Scientist: The surface this nanobody covers is a run of strands with an acidic loop at one end and a helix alongside. It belongs to a pseudouridine synthase RsuA/RluA-like domain-containing protein from flowering plants (Mesangiospermae).

The target sequence is: MLQRKEFSEERKISKFYRALVTGILDDDEVVVTQPIGLVHYPGVAEGLYAACSSGKPAMSKVCVLERLAHQNHTLVQVEIHSGRPHQIRIHLAYIGHPLVDLEQAMLHQHILRQHR

The starting binder is: DVQLVESGGGLVQPGGSLRLSCAASGRISSYNPMGWFRQAPGKEREFVVAIDGFGRTYDAVSLEGRFTISRDNAKNTVYLQINSLRPEDTAVYYCASGGGFVSLRRGLIGGYDYWGQGTLVTVSS

The two are predicted to dock like this:
């Protein structure tokens, strides 16, 4: 019941990323809580991580930094705590705004690990 | 599956304070954004306050900061503290939670899929 109280050893460190996504987000902020788990598809033996209601809890906060109407892209900041495999990619796709190009995206992890 | 149960409503005097509670069960955890809405007689339901899984809170500017949300993760419960109560605060107050995502667009919060039955707050002169 009260396994993890306020003196838990686990630290809550926010990680921030910047990403260029397809389309224009009409929302200014989106908090995505769709679970992520391993999903098996035809032809894929080991399965793939995807948005899955039976998966493990995951949480991403997507905030719009700039809407690039001419390119039909949006620059966003994504905040997570501990991430599931491919969480940012999966959650952005889940809300209908997949990453434009992972190799060309401005991914910058601002690691606030804690000052100790 | 998912259940939200509000409590703490009742009759209060103008200028008083009241704290409402919303106990969440099922698959709703501290990750899920939660919020309070209210509906006065003859009016549309309106947003009051919300808290996201990162602990950040959002409130309706028109309510002048008189409404504060907090969360007790150990009890899986959110609270609504209402201060300086006025007759126009008379309404049914609803607790709500998002299932997959909750969004903010031009000051309007959407994406709440689960709702409680509501608790009545009456502010009488």
């Amino acid at each position: 019941m009260l396994q993890r109280k306020e003196f838990s050893e686990e630290r809550k460190i926010s990680k921030f990323y910047r990403a260029l996504v397809t389309g224009i987000l009409d929302d200014d902020e989106v908090v995505v809580t769709q679970p992520i788990g391993l999903v098996h598809y035809p032809g894929v033996a080991e399965g793939l991580y995807a948005a899955c209601s039976s998966g493990k809890p995951a949480m991403s906060k997507v905030c719009v930094l700039e809407r690039l109407a001419h390119q039909n892209h949006t620059l966003v900041q994504v905040e997570i705590h501990s991430g599931r495999p491919h969480q940012i990619r999966i959650h952005l796709a889940y809300i209908g705004h997949p990453l434009v190009d992972l190799e060309q995206a401005m991914l910058h992890q601002h690691i606030l690990r804690q000052h100790r | 599956d998912v259940q939200l149960v509000e409590s703490g409503g009742g009759l209060v005097q103008p200028g008083g304070s009241l704290r409402l509670s919303c106990a969440a069960s099922g698959r709703i955890s501290s990750y899920n954004p939660m919020g309070w809405f209210r509906q006065a007689p003859g009016k549309e339901r309106e947003f009051v306050v919300a808290i996201d899984g990162f602990g950040r809170t959002y409130d309706a500017v028109s309510l002048e900061g008189r409404f504060t949300i907090s969360r007790d993760n150990a009890k899986n419960t959110v609270y609504l503290q209402i201060n300086s109560l006025r007759p126009e605060d008379t309404a049914v107050y609803y607790c709500a939670s998002g299932g997959g995502f909750v969004s903010l667009r031009r000051g309007l919060i959407g994406g709440y899929d689960y709702w409680g039955q509501g608790t009545l707050v009456t502010v009488s002169s």

Numbering is sequential along each chain, with no antibody scheme. How do they meet?

Colleague: The structures and binding effects here are a model's predictions, presumably reasonable but unmeasured. The binder's CDR3 makes backbone hydrogen bonds along target residues D28 to Q34. CDR2 faces the target's K61 and E79, while CDR1 rests near its P57 to M59. This design is our initial reference, and each trial modifies the best design so far.

Scientist: Does the binder bind better with R to L at position 56 and V to A at position 102?

Colleague: No, it is predicted to bind far worse, with no reliable placement on the target. In CDR2, R56 forms a salt bridge with the target's E79, which leucine cannot make. In CDR3, V102 pairs its backbone with the target's V31. Alanine could keep that bond but favors extended strands less. Either replacement could be responsible.

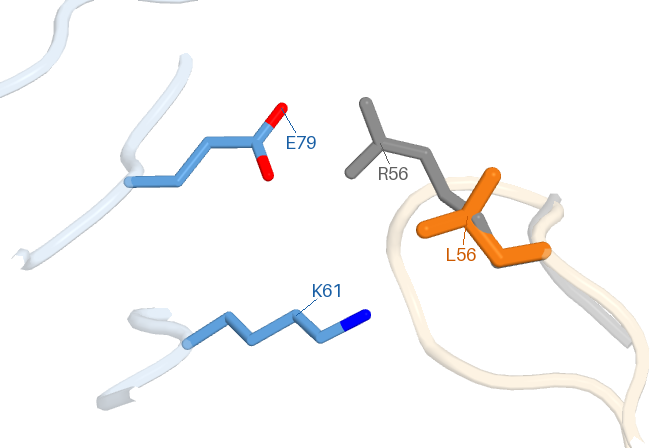
R to L at position 56 on the earlier pose, near K61 and E79, with the old side chain gray, the new one orange and target residues blue. Throughout, dashed lines are the polar contacts of just the one model drawn; the description keeps to bonds found in a majority of the models.

Scientist: Evaluate S to R at position 30.

Colleague: Predicted affinity decreases. S30, in CDR1, has no consistent contact with the target, and the arginine version's placement is uncertain. The contacts leave this loss unexplained.

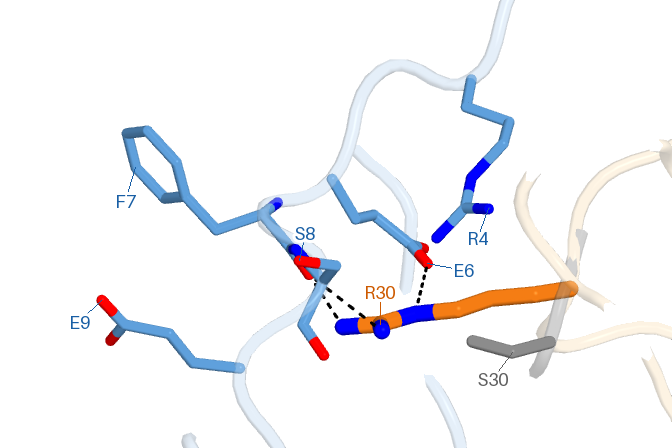
S to R at position 30, with target residues R4, E6, F7, S8 and E9.

Scientist: Imagine Y to I at position 31 together with Y to K at position 58. How would affinity compare?

Colleague: It is expected to be far lower than the reference's. Y31 in CDR1 lies against the target's P57, A58 and M59, and Y58 in CDR2 hydrogen-bonds to its E29 and K61. The variant finds no dependable position. Isoleucine lacks the broad ring, and lysine may be repelled by K61, but their effects cannot be separated.

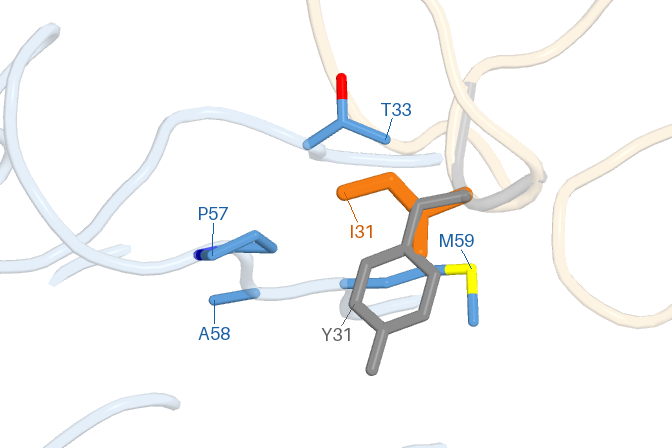
Y to I at position 31 on the earlier pose, with target residues T33, P57, A58 and M59.

Scientist: Does a variant with F to R at position 54 and Y to N at position 58 bind more tightly?

Colleague: No, modelled binding is much weaker, and the arrangement is unresolved. The CDR2 ring of F54 nestles among the target's M59, K61, E79, I80 and H81. Arginine would bring positive charge beside K61, while asparagine may be too short for Y58's hydrogen bonds. Both could contribute.

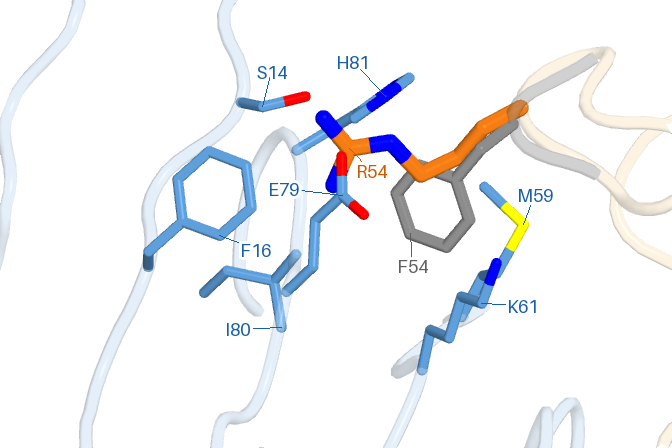
F to R at position 54 on the earlier pose, with target residues including M59, K61, E79 and H81.

Scientist: Is binding better with R to Y at position 105 and R to N at position 106?

Colleague: No, the prediction is worse. In CDR3, R105 leans on the target's D26 and D27, and R106 has a backbone-mediated hydrogen bond with its D28. Removing both positive charges beside this acidic loop may matter, though the variant's position is too uncertain to tell.

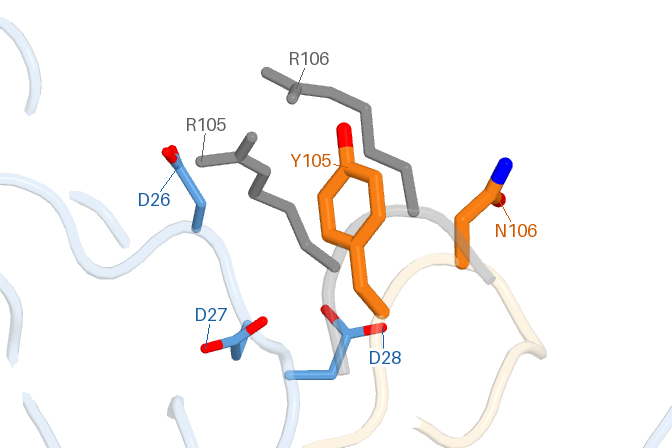
R to Y at position 105 and R to N at position 106, with target residues D26, D27 and D28.

Scientist: What is the effect of F to Y at position 101?

Colleague: Computed affinity falls, and no clear binding mode emerges. F101, in CDR3, sits against the target's V30, V32, Y94 and I95. Tyrosine adds a hydroxyl, which probably fits poorly in that largely hydrophobic patch.

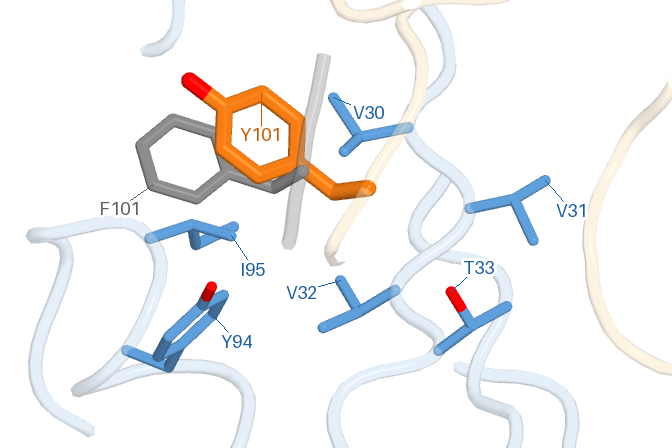
F to Y at position 101, with target residues including V30, V32, Y94 and I95.

Scientist: Suppose the only difference is G to R at position 99. How does that compare?

Colleague: Predicted affinity is far lower than the reference's. G99 in CDR3 makes a backbone hydrogen bond with the target's T33, and the arginine version has no trustworthy placement. Glycine's small size and flexibility probably let the loop approach this closely.

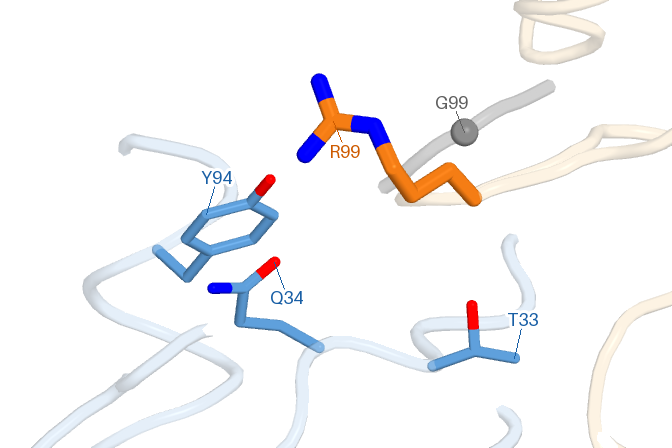
G to R at position 99, with target residues T33, Q34 and Y94.

Scientist: Does the variant with I to T at position 28 bind more tightly?

Colleague: Yes, it is predicted to, and it becomes the reference. Neither residue at this CDR1 position touches the target consistently, yet the binder shifts. Its P33 trades the target's V31 for T33 and P35, its D52 meets the target's T33, and its Y31 leaves the target's A58 and M59. The gain seems indirect, perhaps through the loop's shape.

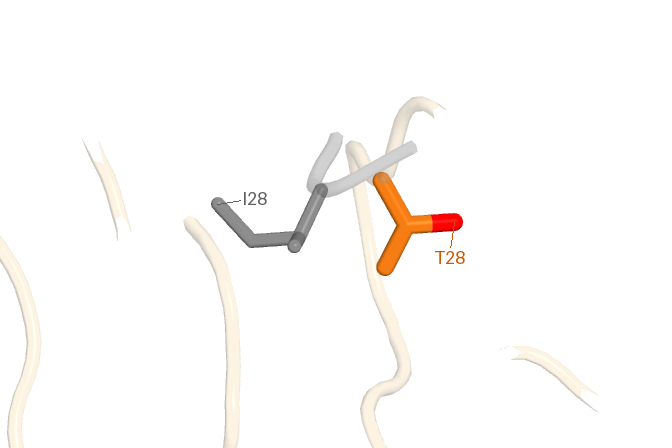
I to T at position 28, with the old binder laid onto the new pose and no target residue near enough to draw.

Scientist: Does F to V at position 54 improve binding?

Colleague: No, it is modelled as far worse. In the shifted reference, F54 covers the target's P57, A58 and M59. With valine, the binder has no well-defined position. The short, branched side chain probably cannot fill the ring's space.

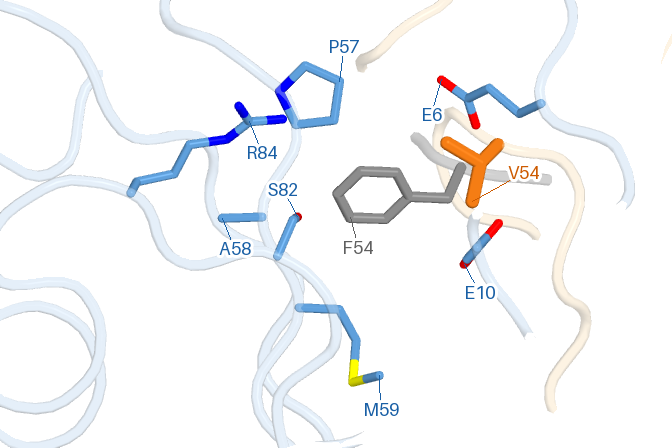
F to V at position 54 on the earlier pose, with target residues including P57, A58 and M59.

Scientist: Assess D to I at position 52.

Colleague: Predicted affinity drops sharply. D52, in CDR2, rests against the target's T33 in this reference, and the isoleucine version cannot be placed reliably. That contact alone explains little. Aspartate may support the loop's shape or allow the salt bridge to the target's K61 seen in the starting design.

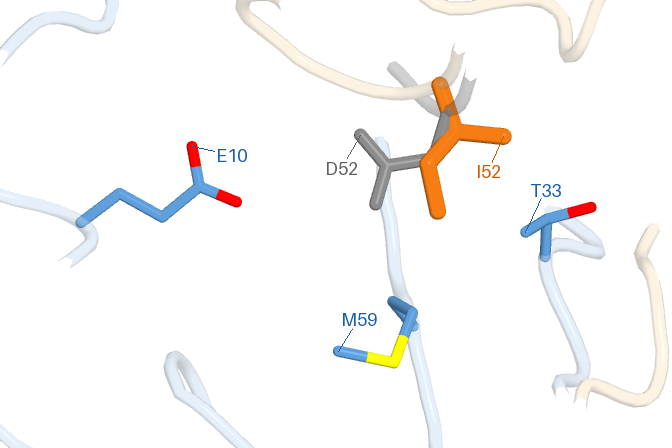
D to I at position 52 on the earlier pose, with target residues E10, T33 and M59.

Scientist: Picture R to D at position 56 with R to G at position 106. Where does affinity stand?

Colleague: It is predicted to be higher, making this the reference. The binder adopts a different orientation. Where R56 lay against the target's H81, D56 forms salt bridges with its K61 and R113, though close to the like-charged E79. R106 had a salt bridge with the target's D27 and a hydrogen bond to its D26 backbone, whereas G106 only grazes D27 and D28. The new charge pairing is a plausible benefit, but glycine's flexibility might also help, so neither replacement gets sole credit.

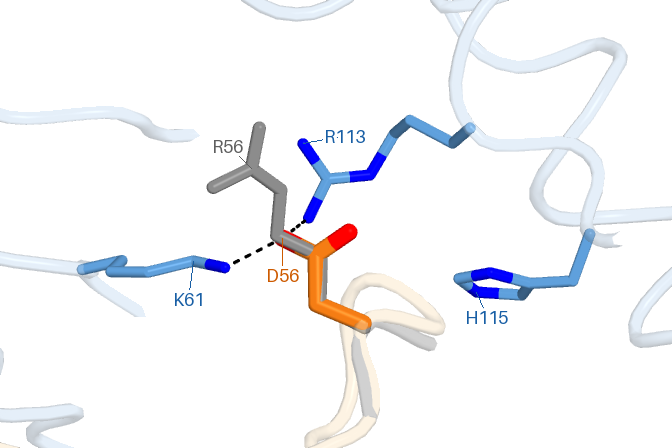
R to D at position 56, with the old binder laid onto the new pose and target residues K61, R113 and H115.

Scientist: Is binding tighter with D to F at position 52 and G to Q at position 99?

Colleague: No, it is expected to be much weaker. D52 now touches the target's V31 and forms a salt bridge with its K61, and phenylalanine keeps only the V31 contact. Q99 loses glycine's hydrogen bond to the target's T33 and just brushes its Y94. The binder shifts toward the target's L2, R4 and E6, while its N32 also loses a hydrogen bond to T33. Both positions have resisted replacement separately, so either could be the cause.

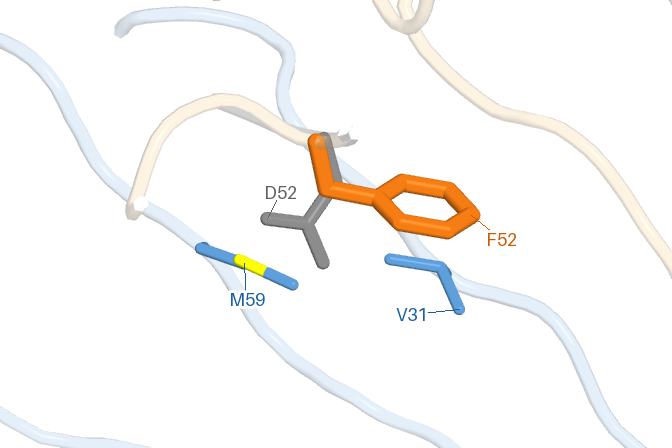
D to F at position 52, with the old binder laid onto the new pose and target residues V31 and M59.

Scientist: Does the binder do better with F to A at position 101?

Colleague: Yes, predicted binding is better, and the replacement joins the reference. Phenylalanine touches the target's V30, V32, Y94 and I95, while alanine touches only V32. Lost contact cannot itself explain a gain, but a smaller side chain may let the CDR3 backbone settle more comfortably against the target strand.

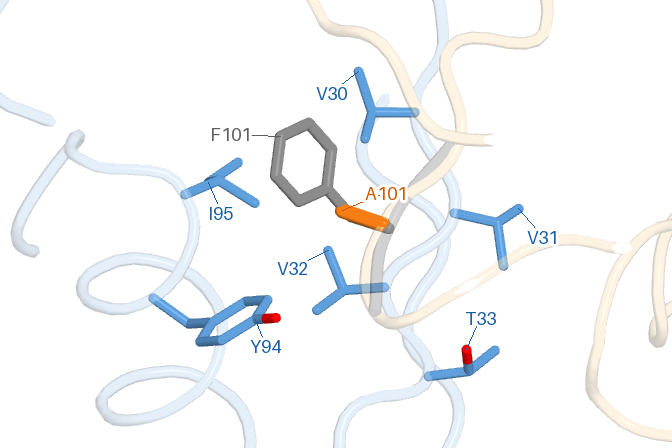
F to A at position 101, with target residues including V30, V32, Y94 and I95.

Scientist: How does G to S at position 98 affect affinity?

Colleague: Modelled affinity decreases. G98 in CDR3 has no regular target contact, and serine only skims the target's T33. However, the binder shifts, its G99 loses the hydrogen bond to T33, and its R105 loses backbone pairing with the target's D28 and E29. Glycine probably permits a loop shape that supports those bonds.

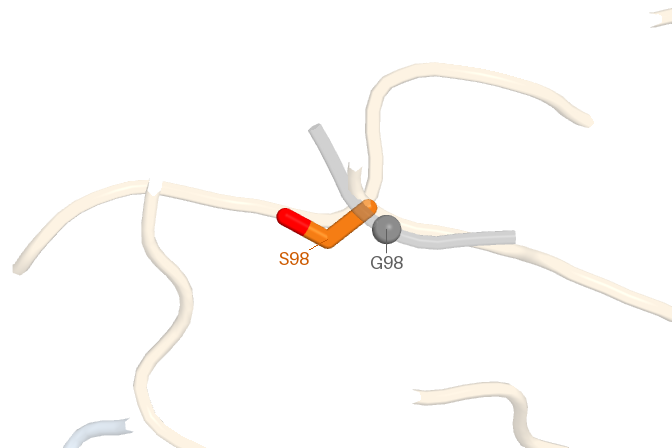
G to S at position 98, with no target residue near enough to draw.

Scientist: Imagine A to G at position 101. How would it compare?

Colleague: Expected affinity is lower than the reference's. Alanine's methyl group rests on the target's V32, while glycine makes only glancing contact with V31, V32 and Y94. As the binder shifts, its Y58 gains contact with the target's E29, but its D52 leaves the target's V31 and its R105 loses the backbone bond to D28. The methyl may both anchor and stiffen the loop.

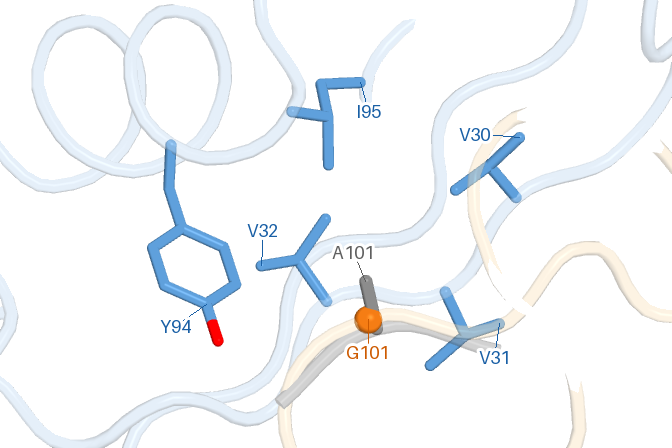
A to G at position 101, with target residues including V31, V32 and Y94.

Scientist: Does the variant with A to W at position 101 bind more tightly?

Colleague: No, predicted binding is weaker. Tryptophan reaches the target's V30 and I95 as well as V32, and the binder moves so that its F54 meets the target's S60. The bulk presumably disturbs the fit more than the added contact helps.

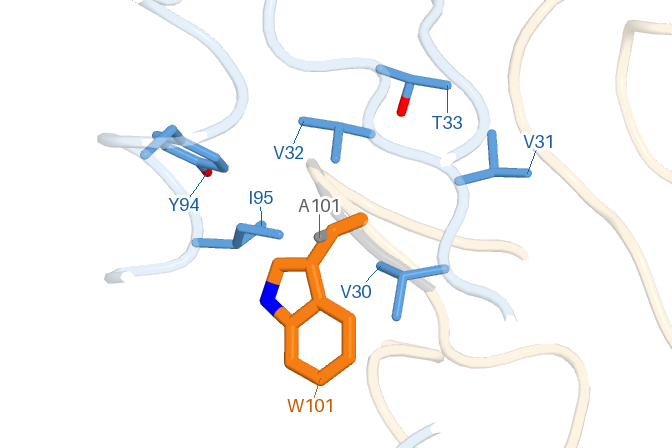
A to W at position 101, with target residues including V30, V32 and I95.

Scientist: Which design is best overall?

Colleague: The one carrying I to T at position 28, R to D at position 56, F to A at position 101 and R to G at position 106. It is predicted to bind far better than the start, with a confidently modelled interface.

Its sequence is: DVQLVESGGGLVQPGGSLRLSCAASGRTSSYNPMGWFRQAPGKEREFVVAIDGFGDTYDAVSLEGRFTISRDNAKNTVYLQINSLRPEDTAVYYCASGGGAVSLRGGLIGGYDYWGQGTLVTVSS

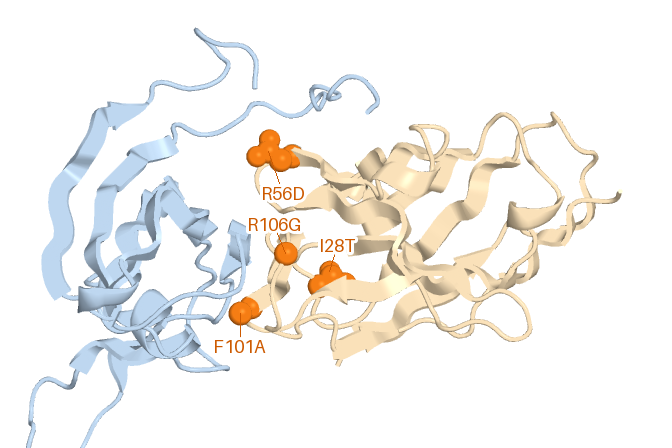
The final complex, with the target pale blue, the binder pale orange and side chains that differ from the start as orange spheres.

Scientist: So what does this target want from a binder?

Colleague: The predictions favor a CDR3 that follows the target's strand, with binder positions 99, 100, 102, 104 and 105 making backbone hydrogen bonds between target residues D28 and Q34. They favor glycine at binder positions 98 and 99, and alanine at 101 against the target's V32, ahead of both glycine and the aromatic rings tried.

In CDR2, they favor the ring of F54 and an acidic D52 facing the target's K61. D56 also pairs with K61, though its benefit is seen only together with G106. The binder's Y31 covers the target's P57 to M59, its Y58 hydrogen-bonds to E29 and K61, and its R105 forms a salt bridge with E29, but none of these three is tested alone. Away from direct contact, the predictions prefer threonine to isoleucine at 28 and serine to arginine at 30.

They argue against hydrophobic side chains at 52, shrinking the ring at 54, and crowding the CDR3 glycines.